# Interface edits in a minibinder designed against Brumimicrobium FabZ

Target, FabZ from Brumimicrobium: MESIISEHEIQNLLPQKAPFTMVSHLLSFDSESIKTGLNIEDHNIFIEEGCFNESGMIENIAQSIALHIGYRYQLLNIEAPLGYIGAVNKVQLFKRPKVNSEIVTVVNVIKEFMGVTLVEGKVLCNDEIMLTASMKTVLSET

Starting minibinder: MEKFKPLSIEIVQGPDGRAIVYLSLVNEETGEPTIVREPMSKEEAEEFLKKSEEEQIEEMLEEYKKFFKALIENQ

Structure prediction before any mutation:
Amino acid sequence: MESIISEHEIQNLLPQKAPFTMVSHLLSFDSESIKTGLNIEDHNIFIEEGCFNESGMIENIAQSIALHIGYRYQLLNIEAPLGYIGAVNKVQLFKRPKVNSEIVTVVNVIKEFMGVTLVEGKVLCNDEIMLTASMKTVLSET
Amino acid sequence: MEKFKPLSIEIVQGPDGRAIVYLSLVNEETGEPTIVREPMSKEEAEEFLKKSEEEQIEEMLEEYKKFFKALIENQ
């Protein structure tokens, strides 16, 4: 996987630091979407029975959203506000990625209204859907 | 006020004591599942882990209710 920015730069843009960082690659970006990558390593804190679990994939989507916000503000040369994701909705688990797999996560902005952003996320492994979820973000004011 | 049934709680703690807590719940009226996600500092996690599971679930549910109310009341 080739990334638009380094893993170190990604970590600097995310509020969650190692070992909780669940995004390693920024694969594509535009105003309404982001695609991220993560290699599922065997020491990852979300590994259960040789697989990346549901909570790990939820965290990967949440951090992909945070990266979308952080990278957008970096491109505008404006300090990013703090974002809060309090709830994850419409979670559907299809399959769990195995250790040593690579996942690609696609997040689309569905609606923005009055400081609340509704997004949908999809985790893929070998082009197969692993998990889908919907999330709402609320940005703090600086 | 909507009624939510907690299904399970998961606490994922890192080696330095920081944690992320996930509460799975379902809206009893619609059947829609929701997961409440709360990252915690080391100090917050230490205090949270001392509580019983029932107390942990109730705390997480109260945080979700506050978020939900704020979401509705904010334009």

All complexes were modeled, and the binding outcomes drawn from them are predictions rather than measurements.

## The binder's sheet, adjoining loop and second helix

When P15V and Y22V were made in trial 1, predicted binding fell sharply and the binder could not be placed reliably. Binder Pro15, in a loop, had rested on target Pro19. Binder Tyr22, in strand 2, had lain against target Phe46 and Ser55 and hydrogen-bonded to Glu59. Valine may have been too short to replace the ring, but neither edit was tested alone. The starting design remained the incumbent.

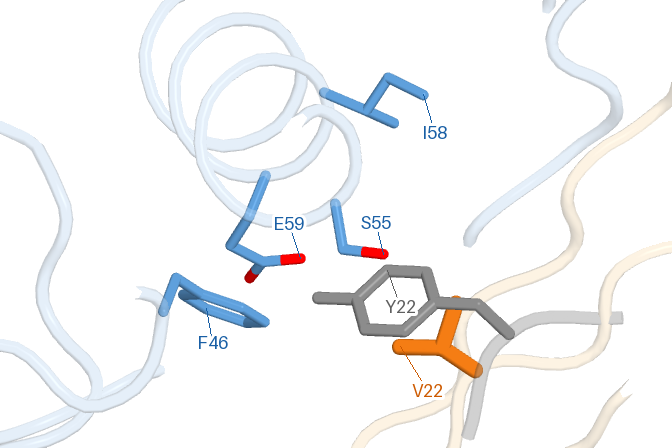
Y22V near target Phe46, Ser55, Ile58 and Glu59, with the old side chain gray, the new one orange and target residues blue. Dashes in these pictures mark polar contacts in a single prediction; the text counts only contacts that most of the models share.

Predicted affinity for the F67E and N74S variant rose in trial 2, and both helix 2 edits were carried forward. Binder Phe67 had packed against target Tyr84, Gly86, Ala87 and Val138, whereas Glu67 only grazed the first three. Position 74 had no lasting contact before or after. Binder Glu32 and Pro39 gained contacts with target Lys90 and Gln16, respectively, while binder Glu38 lost its hydrogen bond to target Tyr84. These changes did not clearly explain the improvement.

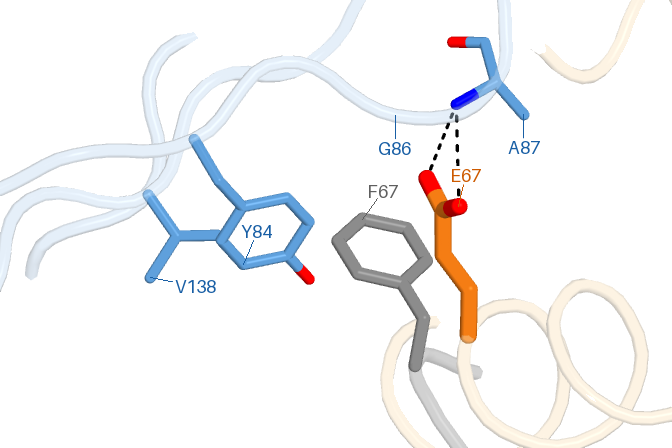
F67E with target Tyr84, Gly86, Ala87 and Val138.

Trial 3 combined V12T and E67D. Relative to the incumbent, computed affinity was greatly lowered, and the pair was discarded. Binder Val12, in strand 1, had sat against target Ile45 and Phe46, a nonpolar patch that may tolerate threonine's hydroxyl poorly. Shortening binder Glu67 could also have mattered, and no reliable complex was obtained.

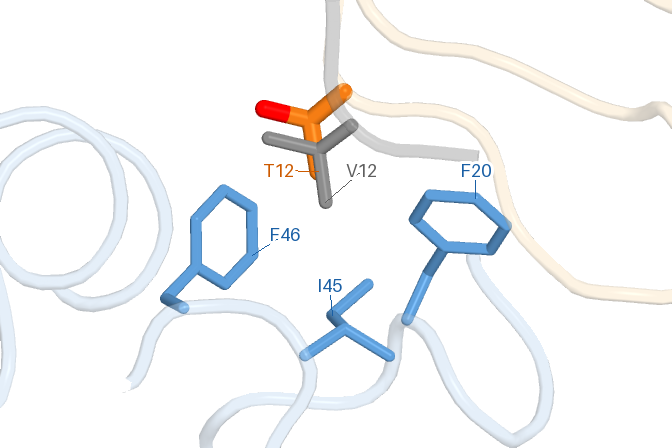
V12T with target Phe20, Ile45 and Phe46.

## Strand 3 and the target's strand edge

For R37H, in trial 4, the model returned severely impaired binding, and the incumbent stood. Binder Arg37 had formed a salt bridge with target Glu59 and leaned on Ala62. Histidine is shorter and mostly uncharged at neutral pH, so loss of that ion pair was a likely cause, although the variant's position on the target was too uncertain to inspect.

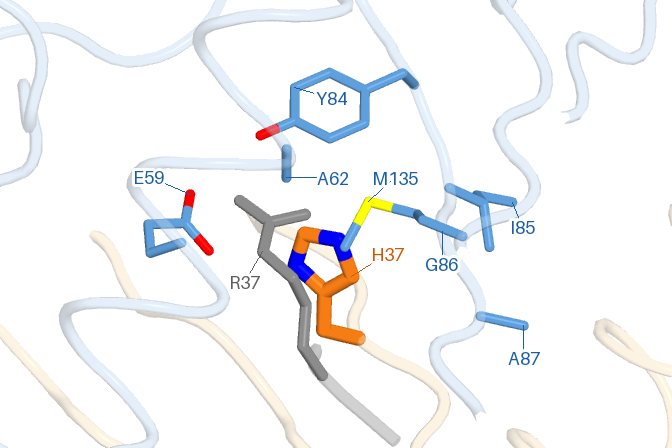
R37H with target residues including Glu59, Ala62 and Gly86.

What P39S did in trial 5 was leave predicted binding essentially as it was, and it was not kept. Binder Ser39 hydrogen-bonded to target Gln16, against which proline had packed. Strand 3 gained contacts with target Ala87, Val88 and Asn89, but binder Glu10 lost its hydrogen bonds to target Asn53 and Ser55, and binder Val12 lost contact with target Ile45. The gains and losses may have canceled.

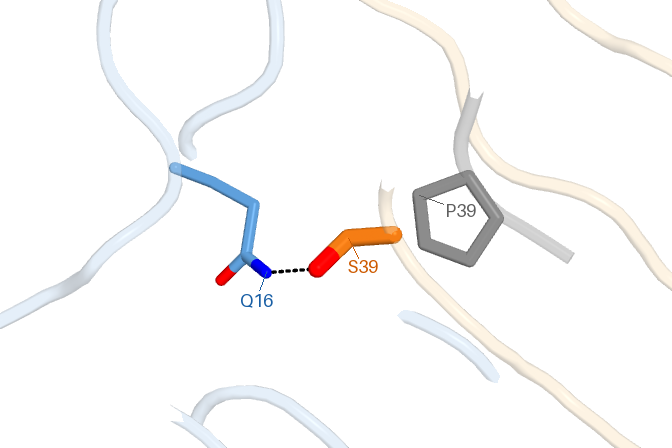
P39S with target Gln16.

When P33K was made in trial 6, predicted binding rose sharply, giving a new incumbent. Binder Pro33 had already paired with the backbone of target Lys90 and Val91. Lysine preserved that pairing, packed against target Val91 and formed a salt bridge with target Glu54. Binder Leu71 also gained contact with target Val116. Lysine probably suited the site because its hydrocarbon stem could cover a nonpolar residue while its charged tip reached an acid.

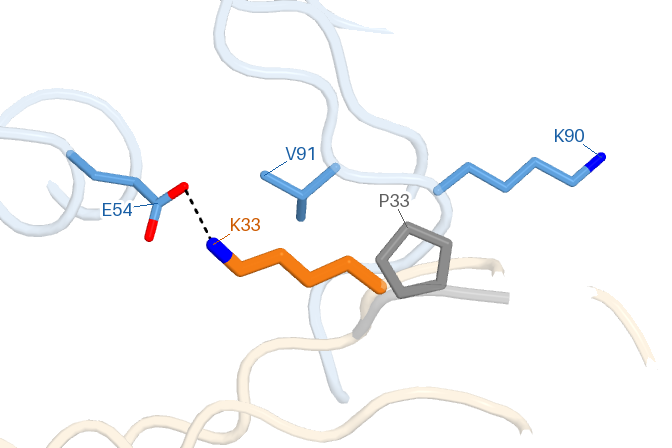
P33K with target Glu54, Lys90 and Val91.

## The sheet face opposite the target's helix and loops

Predicted affinity for the E10H and F68Q variant went up in trial 7, and both edits were retained. In strand 1, binder Glu10 had hydrogen-bonded to target Asn53 and Ser55, and histidine kept only the bond to Ser55. The glutamate had lain near target Glu48 in the starting model, so relief of charge repulsion was plausible. Binder position 68, in helix 2, made no persistent contact as either residue, but its contribution could not be excluded.

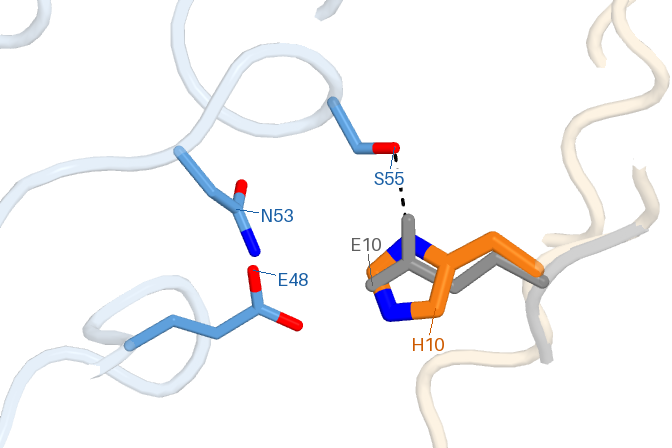
E10H with target Glu48, Asn53 and Ser55.

Trial 8 paired K33F with R37H. Against the incumbent, modeled affinity was much lower, and neither edit was kept. Binder Phe33 retained the backbone pairing and the contact with target Val91 but lost the salt bridge to Glu54. Binder His37 hydrogen-bonded to the backbone of target Gly86 in place of arginine's bridge to Glu59, and binder Ile35 lost contact with target Glu54. Removing positive charge opposite these acids probably caused the decline. Because R37H had been damaging alone, the cost of K33F remained unknown.

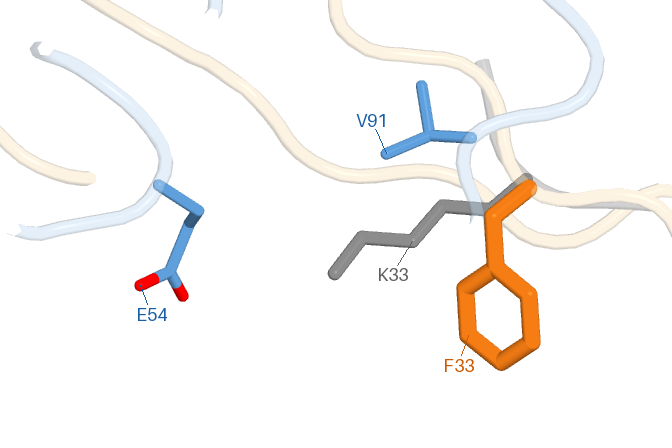
K33F with target Glu54 and Val91.

Model output for A19R, in trial 9, indicated strongly impaired binding, and the edit was dropped. Both alanine and arginine at this strand 2 position only brushed target Phe20, while neighboring binder Ile20 lost contact with target Glu59. The bulky, charged side chain may have disturbed the binder's own packing, but the direct contacts did not explain so large an effect.

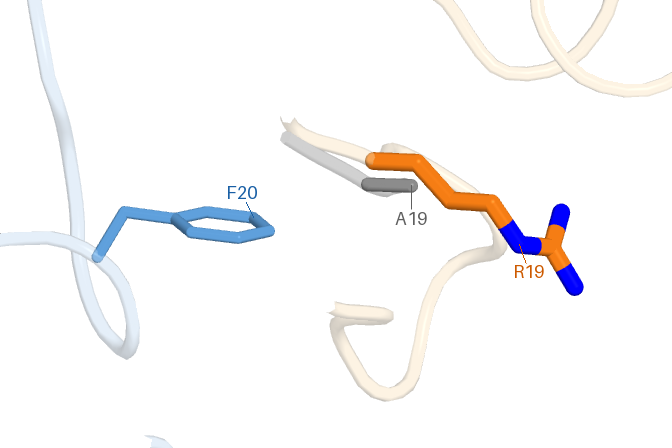
A19R with target Phe20.

The net effect of Y22F and E63K in trial 10 was to leave expected binding about where it was, and the incumbent stayed. Binder Phe22 lost the hydrogen bond to target Glu59, kept Phe46 and Ser55 as neighbors and added Ile58. In helix 2, position 63 never steadily engaged the target, binder Glu67 settled against target Gly86 and Ala87, and binder Leu71 lost contact with target Val116. Read alongside trial 1, this suggested that the ring at position 22 mattered more than its hydroxyl, though both trials included a second edit.

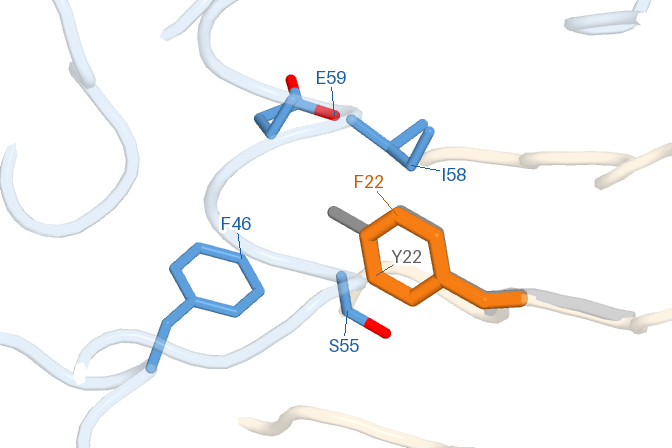
Y22F with target Phe46, Ser55, Ile58 and Glu59.

## Side chains along strands 3 and 1

With I35V made in trial 11, predicted binding held roughly steady, and isoleucine was retained. Binder Ile35, in strand 3, had touched target Glu54, Ile58 and Val91. The smaller valine reached only Ile58 among these but preserved the backbone hydrogen bond to target Val88. Binder Tyr22 gained contact with target Ile58, perhaps compensating for the lost bulk.

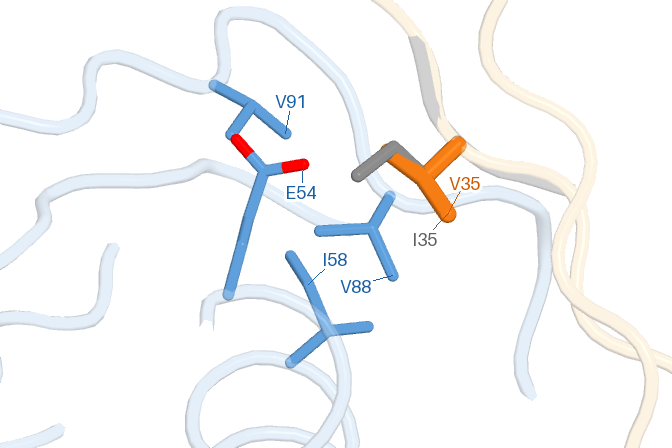
I35V with target Glu54, Ile58, Val88 and Val91.

Predicted affinity for the K33R variant stayed about the same in trial 12, so lysine remained. Binder Arg33 reproduced the salt bridge to target Glu54, the backbone pairing with Lys90 and Val91, and the packing against Val91. This supported the inference that a long, positively charged side chain was the useful feature.

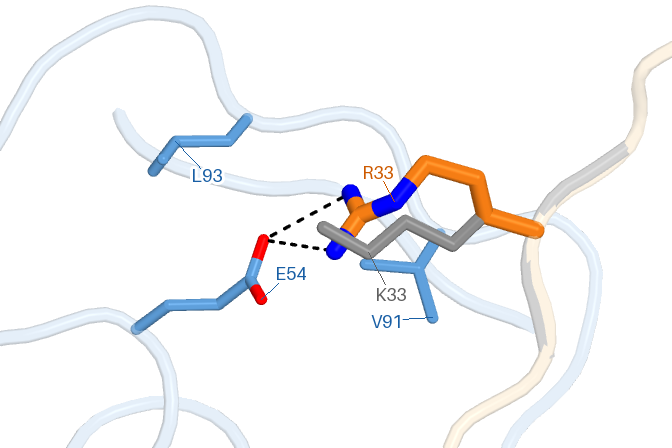
K33R with target Glu54, Val91 and Leu93.

Trial 13 combined T34V and I35V. Computed affinity was neither appreciably raised nor lowered, and the incumbent was kept. Binder Val34, lacking threonine's hydroxyl, lost the hydrogen bond to target Asn89 and only skimmed Ala87, Val88 and Asn89. Binder Val35 lost target Glu54 but kept its other partners. Binder Tyr22 gained contact with target Ile58, and binder Glu32 hydrogen-bonded to the backbone of target Lys90, possibly offsetting the losses.

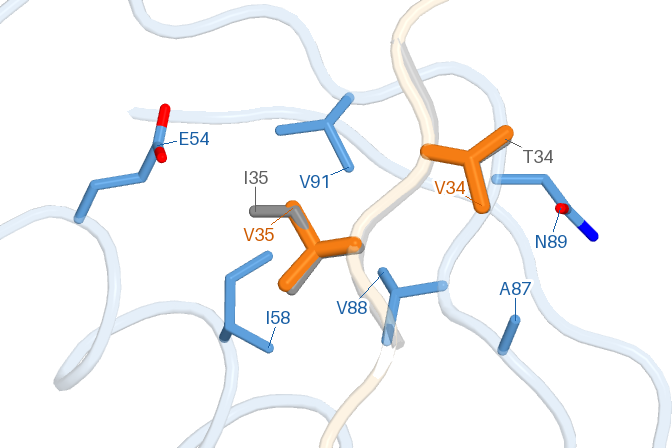
T34V and I35V with target Glu54, Ile58, Ala87, Val88, Asn89 and Val91.

For G14A, in trial 14, the model gave essentially unaltered binding, and the edit was not adopted. Binder Gly14, in strand 1, had scarcely reached target Phe20, whereas alanine rested against both Pro19 and Phe20. This nonpolar target loop apparently had room for a methyl group, but the added contact brought no clear benefit.

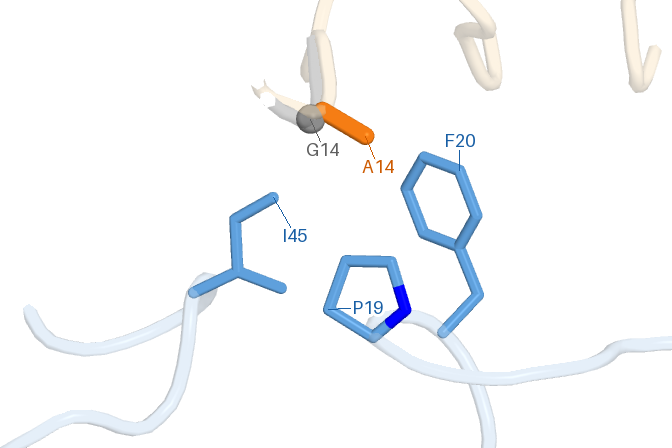
G14A with target Pro19, Phe20 and Ile45.

What E2I and I35V did in trial 15 was leave modeled binding much as before, and neither was carried forward. Binder position 2, in a loop, had no sustained target contact as either residue. Binder Val35 again kept target Ile58 and the backbone bond to Val88 while losing Glu54 and Val91, and binder Tyr22 again picked up target Ile58.

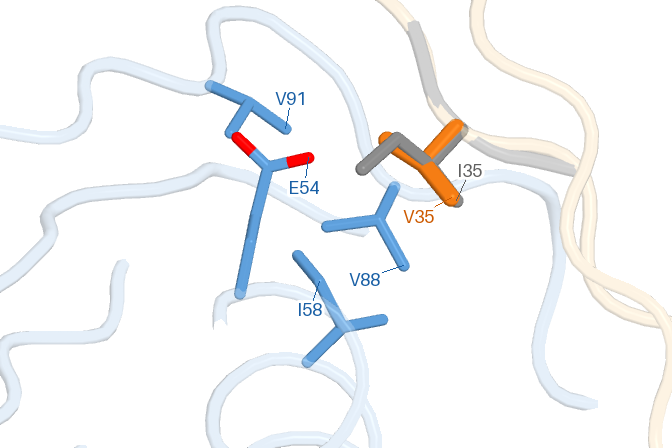
I35V with target Glu54, Ile58, Val88 and Val91.

When T34S was made in trial 16, predicted binding hardly moved, and threonine stayed. Binder Ser34 maintained the hydrogen bond to target Asn89, suggesting that threonine's methyl group contributed little at this strand 3 position.

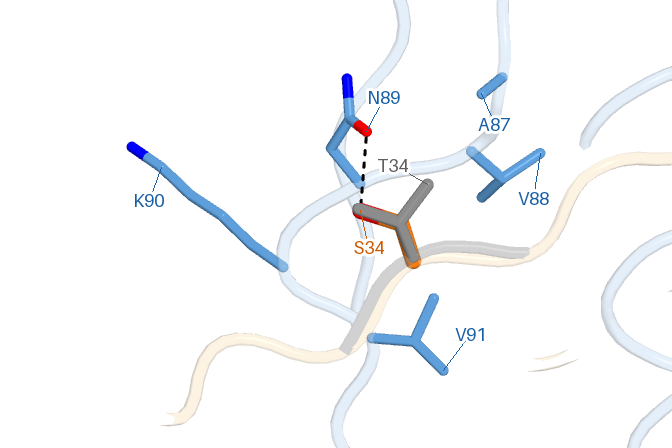
T34S with target Ala87, Val88, Asn89, Lys90 and Val91.

## The whole interface

The best design was the incumbent from trial 7, carrying E10H, P33K, F67E, F68Q and N74S. It was predicted to bind far better than the starting design, and its interface was modeled with confidence.

Final minibinder: MEKFKPLSIHIVQGPDGRAIVYLSLVNEETGEKTIVREPMSKEEAEEFLKKSEEEQIEEMLEEYKKEQKALIESQ

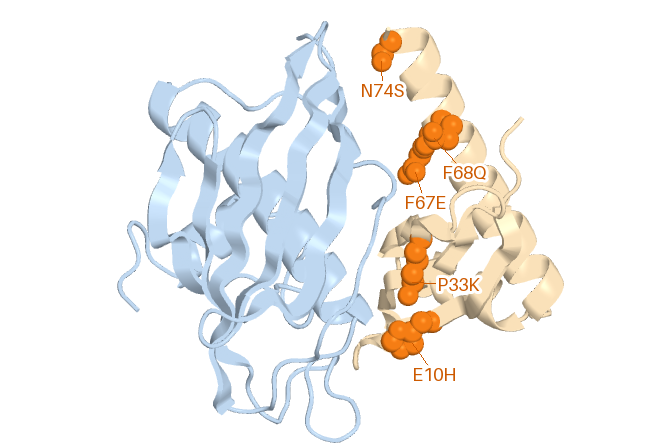
The final complex, with the target pale blue, the binder pale orange and side chains that differ from the start shown as orange spheres.

The predictions favored a binder strand paired with the backbone of target Val88, Lys90 and Val91, bearing long, positive side chains that reached acids on the target's helix. Lysine or arginine at binder position 33 met target Glu54, and arginine at position 37 met target Glu59. Between them, binder position 35 accepted isoleucine or valine against target Ile58, and position 34 tolerated threonine, serine or, alongside I35V, valine.

The favored designs also covered nonpolar target loops, with binder Val12 against target Ile45 and Phe46, an aromatic ring at binder position 22 against target Phe46, binder Pro15 against target Pro19, and the unedited binder Arg18 and Ile20 against target Phe20. Binder His10 hydrogen-bonded to target Ser55, and in the final model binder Glu67 bonded to the backbone of target Ala87, although each arrived with a second edit and could not be credited alone.

The predictions argued most directly against histidine at binder position 37 and arginine in place of the small Ala19. Paired edits also suggested avoiding loss of the charge at binder position 33, loss of the ring at position 22 and a polar group at position 12, and they left P15V and E67D under suspicion.